# Shaping a minibinder for an HTH cro/C1-type domain-containing protein

A methionine on one of the target's helices offers its flexible, nonpolar side chain to both helices of a small binder. The target is an HTH cro/C1-type domain-containing protein, and the binder is a 63-residue minibinder that meets it with an opening loop, helix 1 and helix 2.

Target sequence: MSKFFEDLLESVQQMDEIHRGERQPSREFVVDSLQVKEIRKATGLTQAKFAAMIDVQLGTLRNWEQGRREPTGPAKALLRAIHNDPKNVIQALSSV

Starting binder: QNLLREFDRDTLRIMKVLLKIGRVFIRRERKGAKDKKLDEFYKRLEERVDEIEEEIDKVLAER

Folding the sequences together gives this model.
């Protein structure tokens, strides 16, 4: 089982635990610094297309790229998934 | 006790995107499953993803 898939399953499991009331949403953990702009550039997508793909407002994405705001925990998990396997993640999100 | 309500609308929408990715990759792993136990494991994971997504939809609809 790949590291990418293991990290993805962990994210799903954590969401399930939160749904069942067995895990509190994380508010205290130090998160890795993410280069949101570099992650987007690696996909080849414009800001507008990338924002639409991950269902965030364009202004939110711009603030993340400029370092004005830090992404939320779930947003960081999503960005890490894209960073680790951009082609397959984009393909998964492009299937209707 | 459903703690998904502690997330705002934007975060819940991002969680749905992550679940969509999860569903696709779980299905791909399930197609490669070598035995019935592994297939059932992935089937249960898909069901969990569906249940979480449904609850997120309910929370979003309330707002």
């Amino acid at each position: 089982m790949s590291k990418f898939f293991e990290d993805l399953l962990e994210s799903v499991q954590q969401m399930d635990e939160i749904h069942r009331g067995e895990r509190q949403p994380s508010r205290e953990f130090v998160v890795d610094s993410l280069q949101v702009k570099e992650i987007r550039k690696a996909t080849g997508l414009t800001q507008a297309k990338f924002a639409a793909m991950i269902d965030v407002q364009l202004g939110t994405l711009r603030n993340w790229e400029q370092g004005r705001r830090e992404p939320t925990g779930p947003a960081k998990a999503l960005l890490r998934a894209i960073h680790n396997d951009p082609k397959n993640v984009i393909q998964a999100l492009s299937s209707v | 006790q459903n703690l998904l309500r502690e997330f705002d609308r934007d975060t819940l929408r991002i969680m749905k995107v992550l679940l969509k990715i999860g569903r696709v990759f779980i299905r791909r792993e399930r197609k490669g499953a070598k035995d019935k136990k592994l297939d059932e494991f992935y089937k249960r994971l898909e069901e969990r993803v569906d249940e979480i997504e449904e609850e997120i939809d309910k929370v979003l609809a309330e707002r």

Every structure and binding outcome here is computed, and none has been checked by experiment. Each mutant makes one change to the best design so far, beginning with the starting binder.

## 1. Mutant R13I

Could you say whether R13I, in helix 1, is a favourable change for binding the target?

Result: No, it is predicted to be highly unfavourable. The binder's R13 lies against the target's D55 and pairs with it in a salt bridge. Isoleucine has neither the charge nor the reach to do this, and the mutant cannot be placed reliably on the target. The charge pair may help position the helix, and R13 stays.

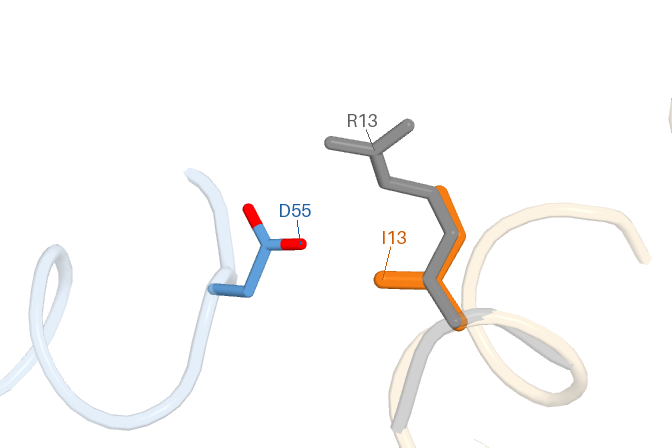
R13I beside the target's D55, with the old side chain in gray, the new one in orange and target residues in blue. Dashes in these pictures mark polar contacts in a single prediction; some don't hold up in repeat predictions, and the text doesn't count them.

## 2. Mutant R28Y

Is binding to the target worse or better with R28Y, further along helix 1?

Result: Worse, by prediction. The binder's R28 only brushes the target's N88 and Q91, and the stiffer tyrosine finds no lasting partner. Elsewhere, binder T11 gains a hydrogen bond to target T72, while binder Q1 loses its backbone hydrogen bond to target G21. These mixed shifts do not clearly explain the decline. R28 is kept.

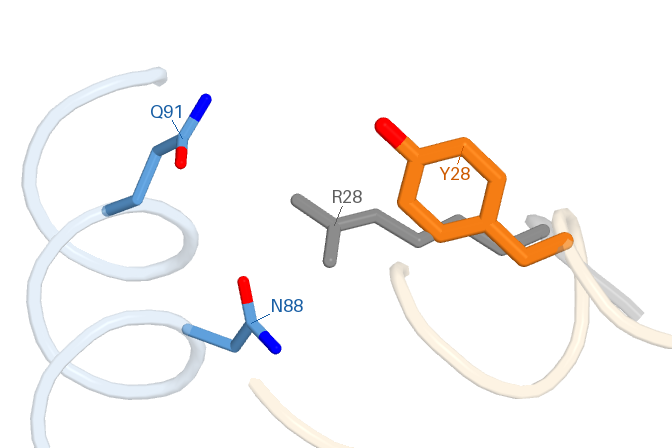
R28Y with the target's N88 and Q91.

## 3. Mutant I26A

Is the I26A mutant a stronger binder than the best design so far?

Result: No, its predicted binding is about equivalent. I26, in the binder's helix 1, rests on the target's F5 and L9. The much shorter alanine gives up both contacts, while binder L45 picks up target V12. Isoleucine's packing here therefore seems dispensable, but the change is not adopted.

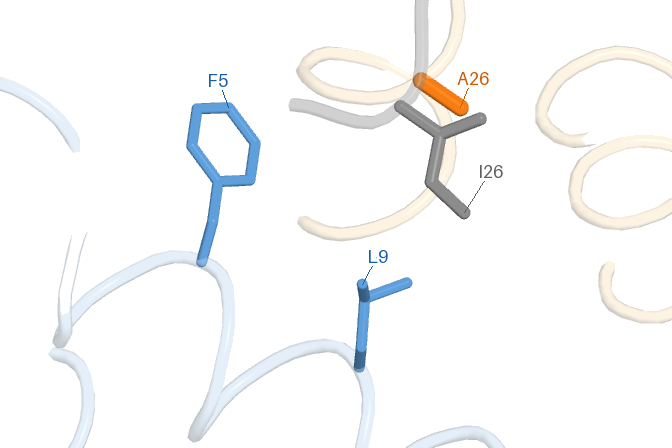
I26A with the target's F5 and L9.

## 4. Mutant L19M

Does L19M, in helix 1, reduce how well the binder holds onto the target?

Result: No, the modelled hold is essentially unaffected. Binder L19 touches target M15, and the longer methionine reaches target V12 as well. However, the binder loses Q1's backbone bond to target G21, L4's contact with target I18 and R13's salt bridge to target D55. Gain and losses may cancel, and L19 remains.

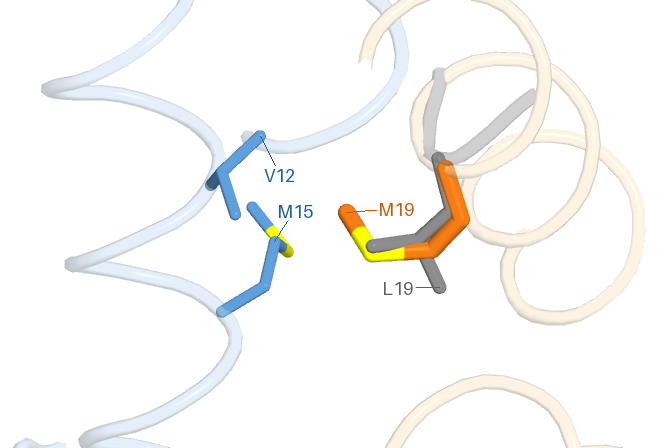
L19M with the target's V12 and M15.

## 5. Mutant G22A

Is G22A expected to enhance affinity or reduce it?

Result: It is expected to do neither. G22, in the binder's helix 1, hardly reaches the target's L8. Alanine adds a methyl group that settles against that leucine, and binder V49 gains contact with target V12. Alanine also generally suits helices better than glycine, yet no clear benefit follows here. The design keeps G22.

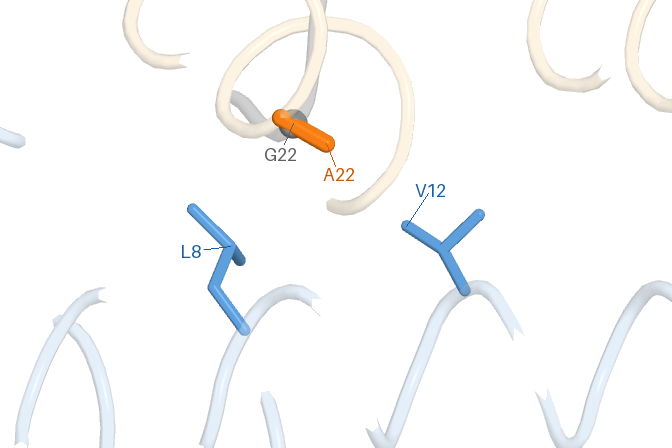
G22A with the target's L8 and V12.

## 6. Mutant K20A

Does K20A, in helix 1, weaken the interaction between binder and target?

Result: Yes, it weakens the predicted interaction. Binder K20 lies along target L93 and donates a hydrogen bond to its backbone. Alanine does neither and merely grazes target V96, while binder I26 loses target L9. New contacts from helix 2 to target D16 and H19 apparently cannot make up for removing the long side chain, so K20 stays.

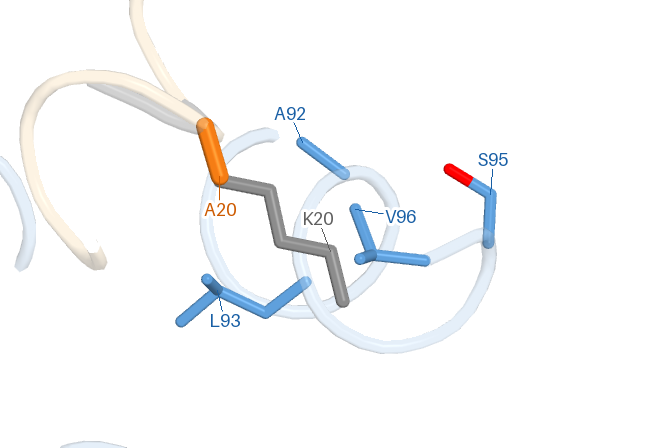
K20A with the target's A92, L93, S95 and V96.

## 7. Mutant L18M

Would you call L18M a favourable change for binding the target?

Result: No, it is computed to be unfavourable. L18, in the binder's helix 1, sits against the target's M15 and L78. Methionine keeps both and adds target A77. Elsewhere, binder V49 gains target V12 and binder K20 stops packing against target L93. Branched leucine may fit this nonpolar patch better than a more flexible chain, and it is retained.

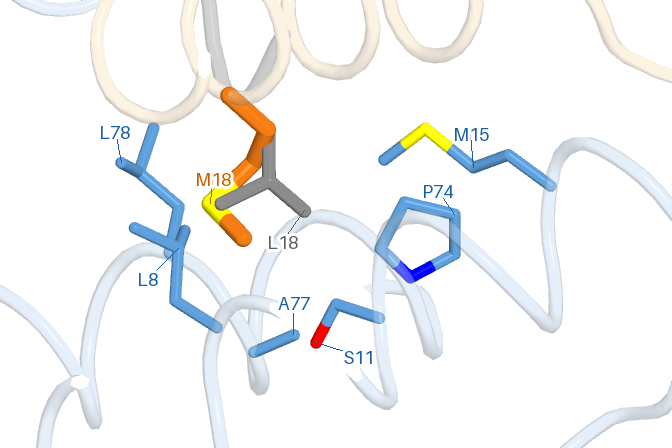
L18M among target residues including M15, A77 and L78.

## 8. Mutant I14Q

Does binding get worse or better with I14Q, in helix 1?

Result: Far worse, in the prediction. Binder I14 nestles in a hydrophobic pocket formed by the target's V56, W64, P74, A75 and L78. With glutamine, no dependable bound arrangement emerges. The likely reason is the cost of taking a polar amide out of water and burying it among nonpolar groups. I14 stays.

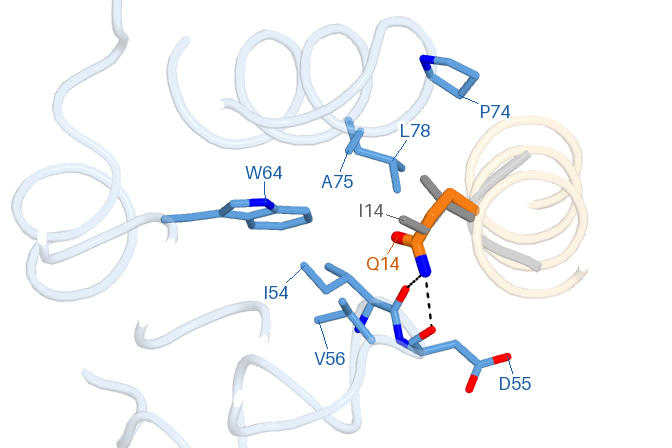
I14Q among target residues including V56, W64, P74, A75 and L78.

## 9. Mutant E55H

Does E55H, in helix 2, make a stronger binder than the best design so far?

Result: No, the two are predicted to be about equivalent. Binder E55 leans on target H19. Histidine keeps that contact and adds a hydrogen bond, and binder I52 also reaches target H19. Meanwhile, the opening loop loses its backbone bonds to target G21 and I18, along with some packing, which may offset the gain. E55 remains.

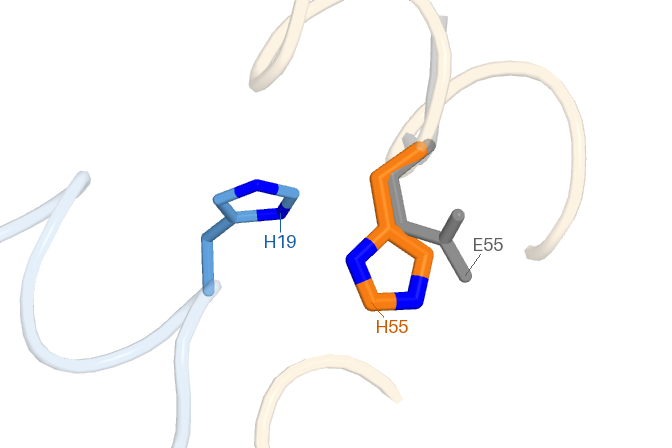
E55H with the target's H19.

## 10. Mutant I26T

Does I26T, in helix 1, loosen the binder's hold on the target?

Result: No, the predicted hold becomes firmer. Where isoleucine rests on the target's F5 and L9, threonine only skims F5, so the contacts do not explain the gain. Alanine at this position is neutral, which suggests that smaller size alone is not enough. Perhaps threonine's hydroxyl suits a partly exposed spot. I26T is carried forward into the best design so far.

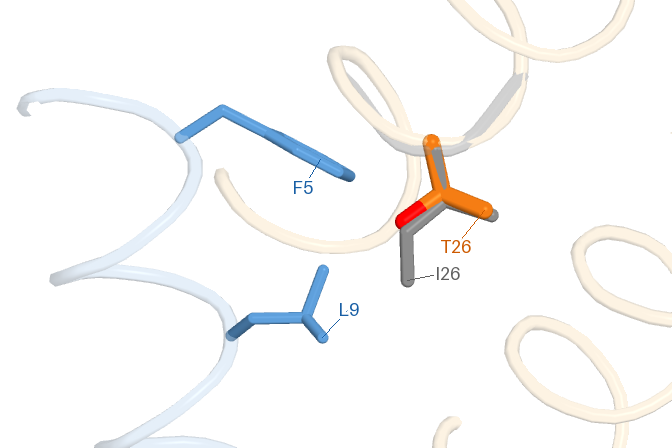
I26T with the target's F5 and L9.

## 11. Mutant L4F

Would you expect L4F, in the opening loop, to raise affinity or lower it?

Result: It is expected to lower it. Binder L4 touches the target's I18 and H19, and phenylalanine touches the same residues, so the contacts leave the difference unexplained. A broad, flat ring may simply fit this surface less comfortably than leucine. L4 is kept.

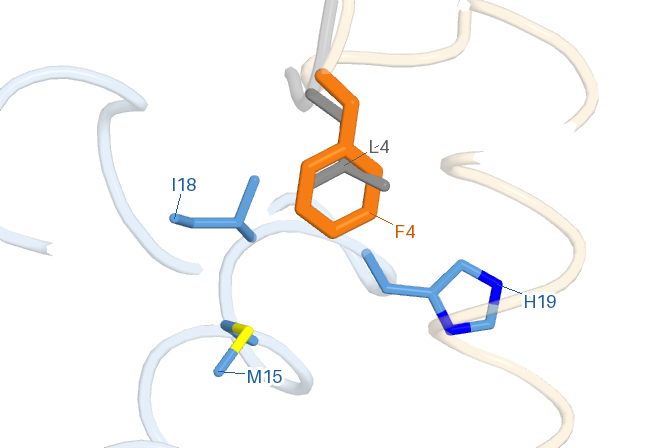
L4F with the target's M15, I18 and H19.

## 12. Mutant T11W

Does T11W, early in helix 1, weaken the interaction with the target?

Result: Yes, the modelled interaction is much weaker. Binder T11 sits against target P74, and tryptophan extends to target T72 as well. But the binder's loop loses L3's backbone bond to target I18, L4's contact with that residue and E6's contact with target P25. The bulky ring plausibly displaces the loop. T11 stays.

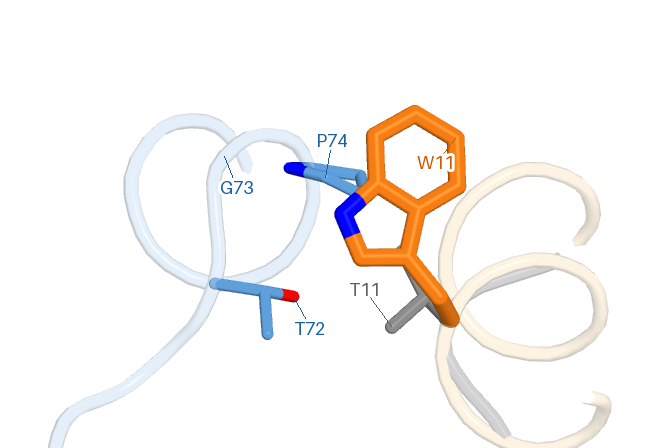
T11W with the target's T72, G73 and P74.

## 13. Mutant N2K

Is N2K, in the opening loop, a favourable change for binding?

Result: No, the prediction is unfavourable. Binder N2 makes only glancing contact with target I18 and H19, and lysine makes none that lasts. Although binder I52 gains target H19, binder L3 loses its backbone bond to target I18 and its contact with target Q24, and binder L4 slips off target I18. Asparagine may support the loop's shape, and it is retained.

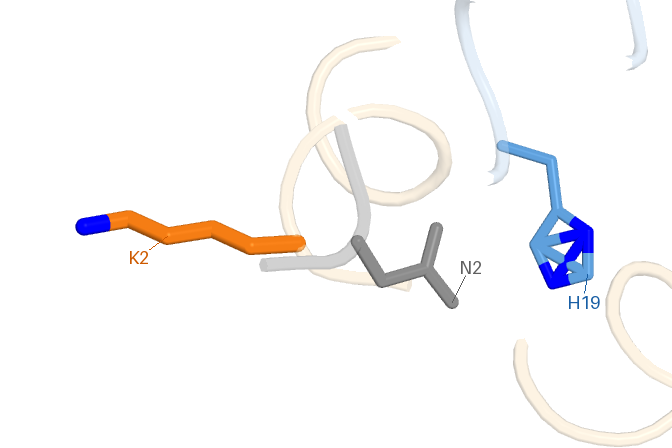
N2K with the target's H19.

## 14. Mutant I21N

Is binding to the target better or worse with I21N?

Result: Predicted binding is far worse. I21, in the binder's helix 1, fits among the target's L8, V89 and L93, all nonpolar. Asparagine is not much smaller, but its amide needs hydrogen-bond partners that those side chains cannot supply. That mismatch probably explains why the mutant finds no convincing position on the target. I21 stays.

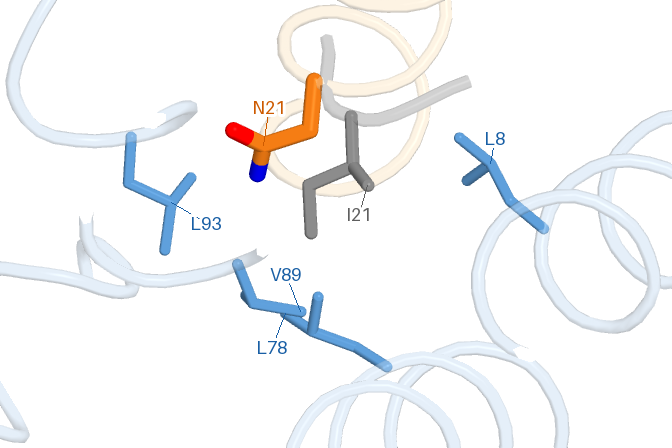
I21N with the target's L8, L78, V89 and L93.

## 15. Mutant F25Q

Is the F25Q mutant a stronger binder than the best design so far?

Result: Yes, it is predicted to be stronger. F25, in the binder's helix 1, contacts the target's F4, F5, L8, N88 and V89. Glutamine gives up V89 but still lies against F4, F5 and L8, and it forms a hydrogen bond to N88. Binder R28 now also bonds to target N88, and binder L18 reaches target L8.

This spot seems to be a border between nonpolar and polar surface, where glutamine can pack while satisfying its amide. F25Q joins I26T in the best design so far.

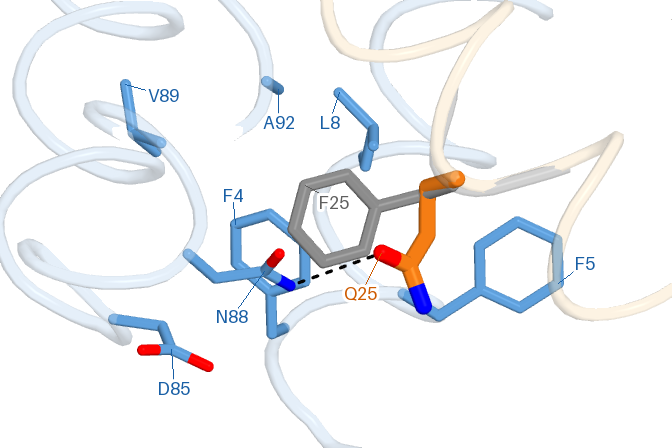
F25Q among target residues including F4, F5, L8, N88 and V89.

## 16. Mutant L3W

Does L3W, in the opening loop, reduce how well the binder holds on?

Result: Yes, the computed hold is greatly reduced. Binder L3 tucks against target I18, G21 and Q24, with a backbone hydrogen bond to I18. Tryptophan lies instead on target M15, D16 and H19, and that bond disappears. Binder L4 also loses target I18 and H19, and binder E6 loses target P25. The large ring apparently pulls the loop out of place, so L3 stays.

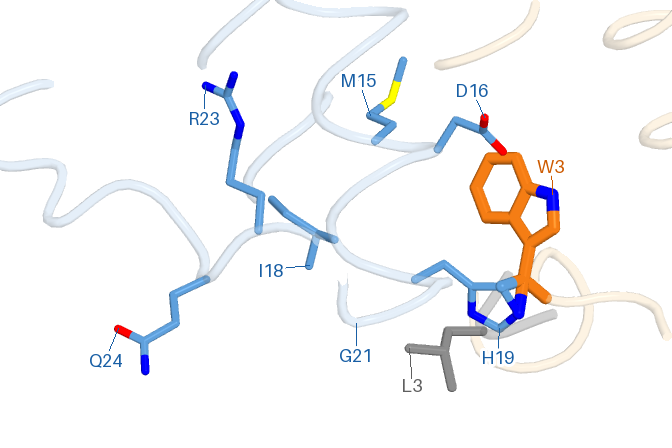
L3W among target residues including M15, D16, I18, H19, G21 and Q24.

## 17. Mutant K20R

Is K20R, in helix 1, expected to be affinity-enhancing or affinity-reducing?

Result: Expected to be neither. In the current design, binder K20 rests on target L93 without the earlier hydrogen bond, and arginine touches that leucine only lightly. Since alanine fares worse in the starting binder, length or positive charge may matter more than the exact contact. K20 is kept.

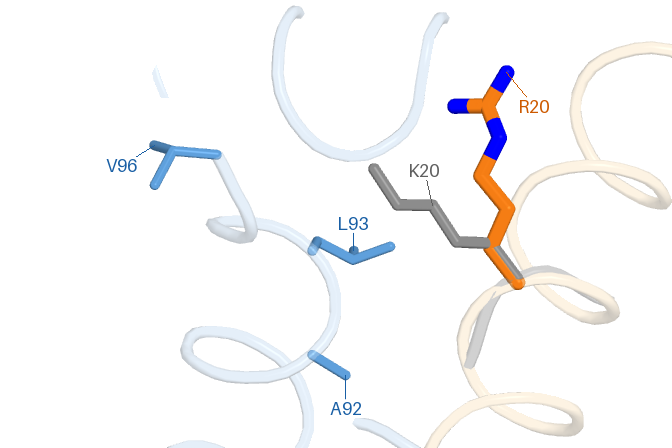
K20R with the target's A92, L93 and V96.

## 18. Mutant V49I

Does V49I, in helix 2, weaken the interaction between binder and target?

Result: No, the predicted interaction is essentially unaffected. Binder V49 now meets target V12, and isoleucine does the same. Both are branched and nonpolar, and the extra carbon seems to be accommodated without finding a new partner. V49 remains.

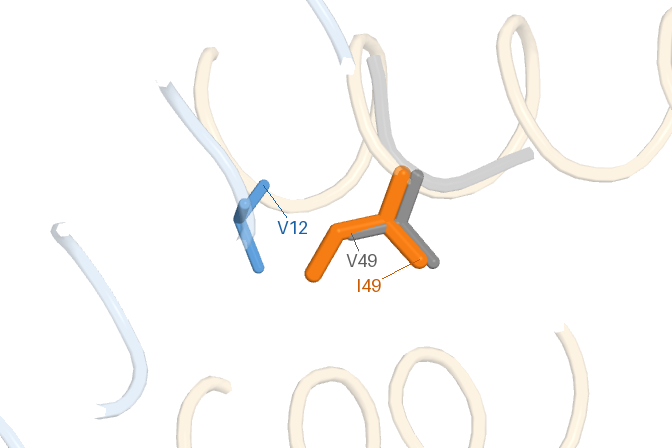
V49I with the target's V12.

## 19. Mutant Q1S

Could you say whether Q1S, at the tip of the opening loop, favours binding?

Result: It is predicted to be neutral, neither favourable nor harmful. Binder Q1 is only just in touch with target G21 in the current design, while serine makes a backbone hydrogen bond with it. A bond at a mobile chain end may be worth little, and the change is not adopted.

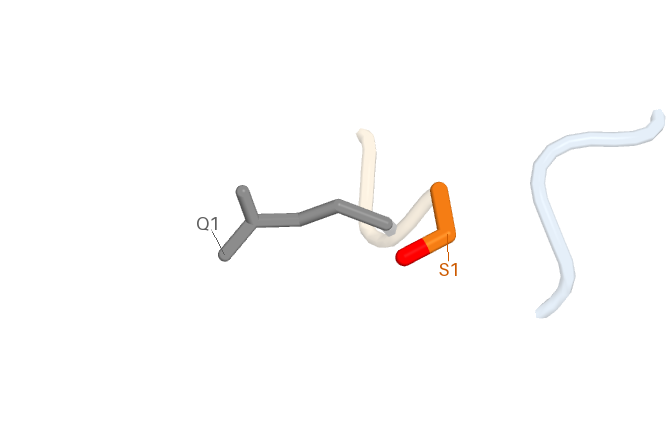
Q1S, with no target residue close enough to be drawn.

## What this target wants from a binder

The best design overall carries I26T and F25Q, and its predicted binding is far better than that of the starting binder.

Final binder: QNLLREFDRDTLRIMKVLLKIGRVQTRRERKGAKDKKLDEFYKRLEERVDEIEEEIDKVLAER

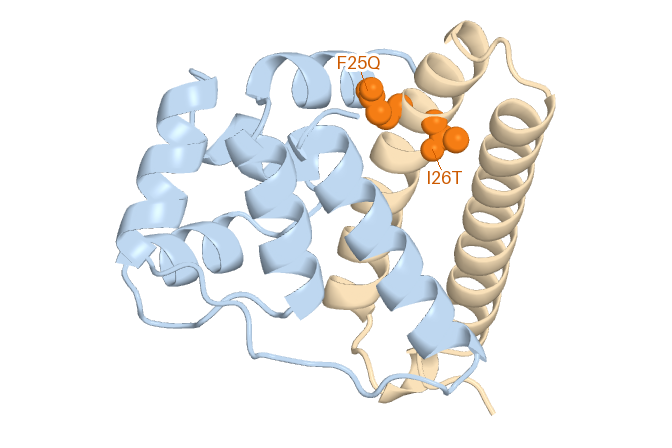
The whole final complex, with the target in pale blue, the binder in pale orange and the changed side chains, Q25 and T26, as orange spheres.

The predictions favour branched, nonpolar side chains at the centre of the binder's helix 1: I14 against target V56, A75 and L78, L18 against target M15 and L78, and I21 among target L8, V89 and L93. Around this core they favour polar residues, with binder R13 pairing with target D55, and binder Q25 and R28 bonding to target N88. Lysine or arginine suits binder position 20, and threonine suits position 26.

In the opening loop, the models prefer N2, L3 and L4, with the leucines seated around target I18. Helix 2 covers the target from F5 to H19 and tolerates the changes tried at binder positions 49 and 55.

The predictions argue most strongly against polar amides at binder positions 14 and 21, isoleucine in place of R13, and tryptophan at 3 or 11. They also disfavour aromatic rings at 4 and 28, lysine at 2, methionine at 18 and alanine at 20.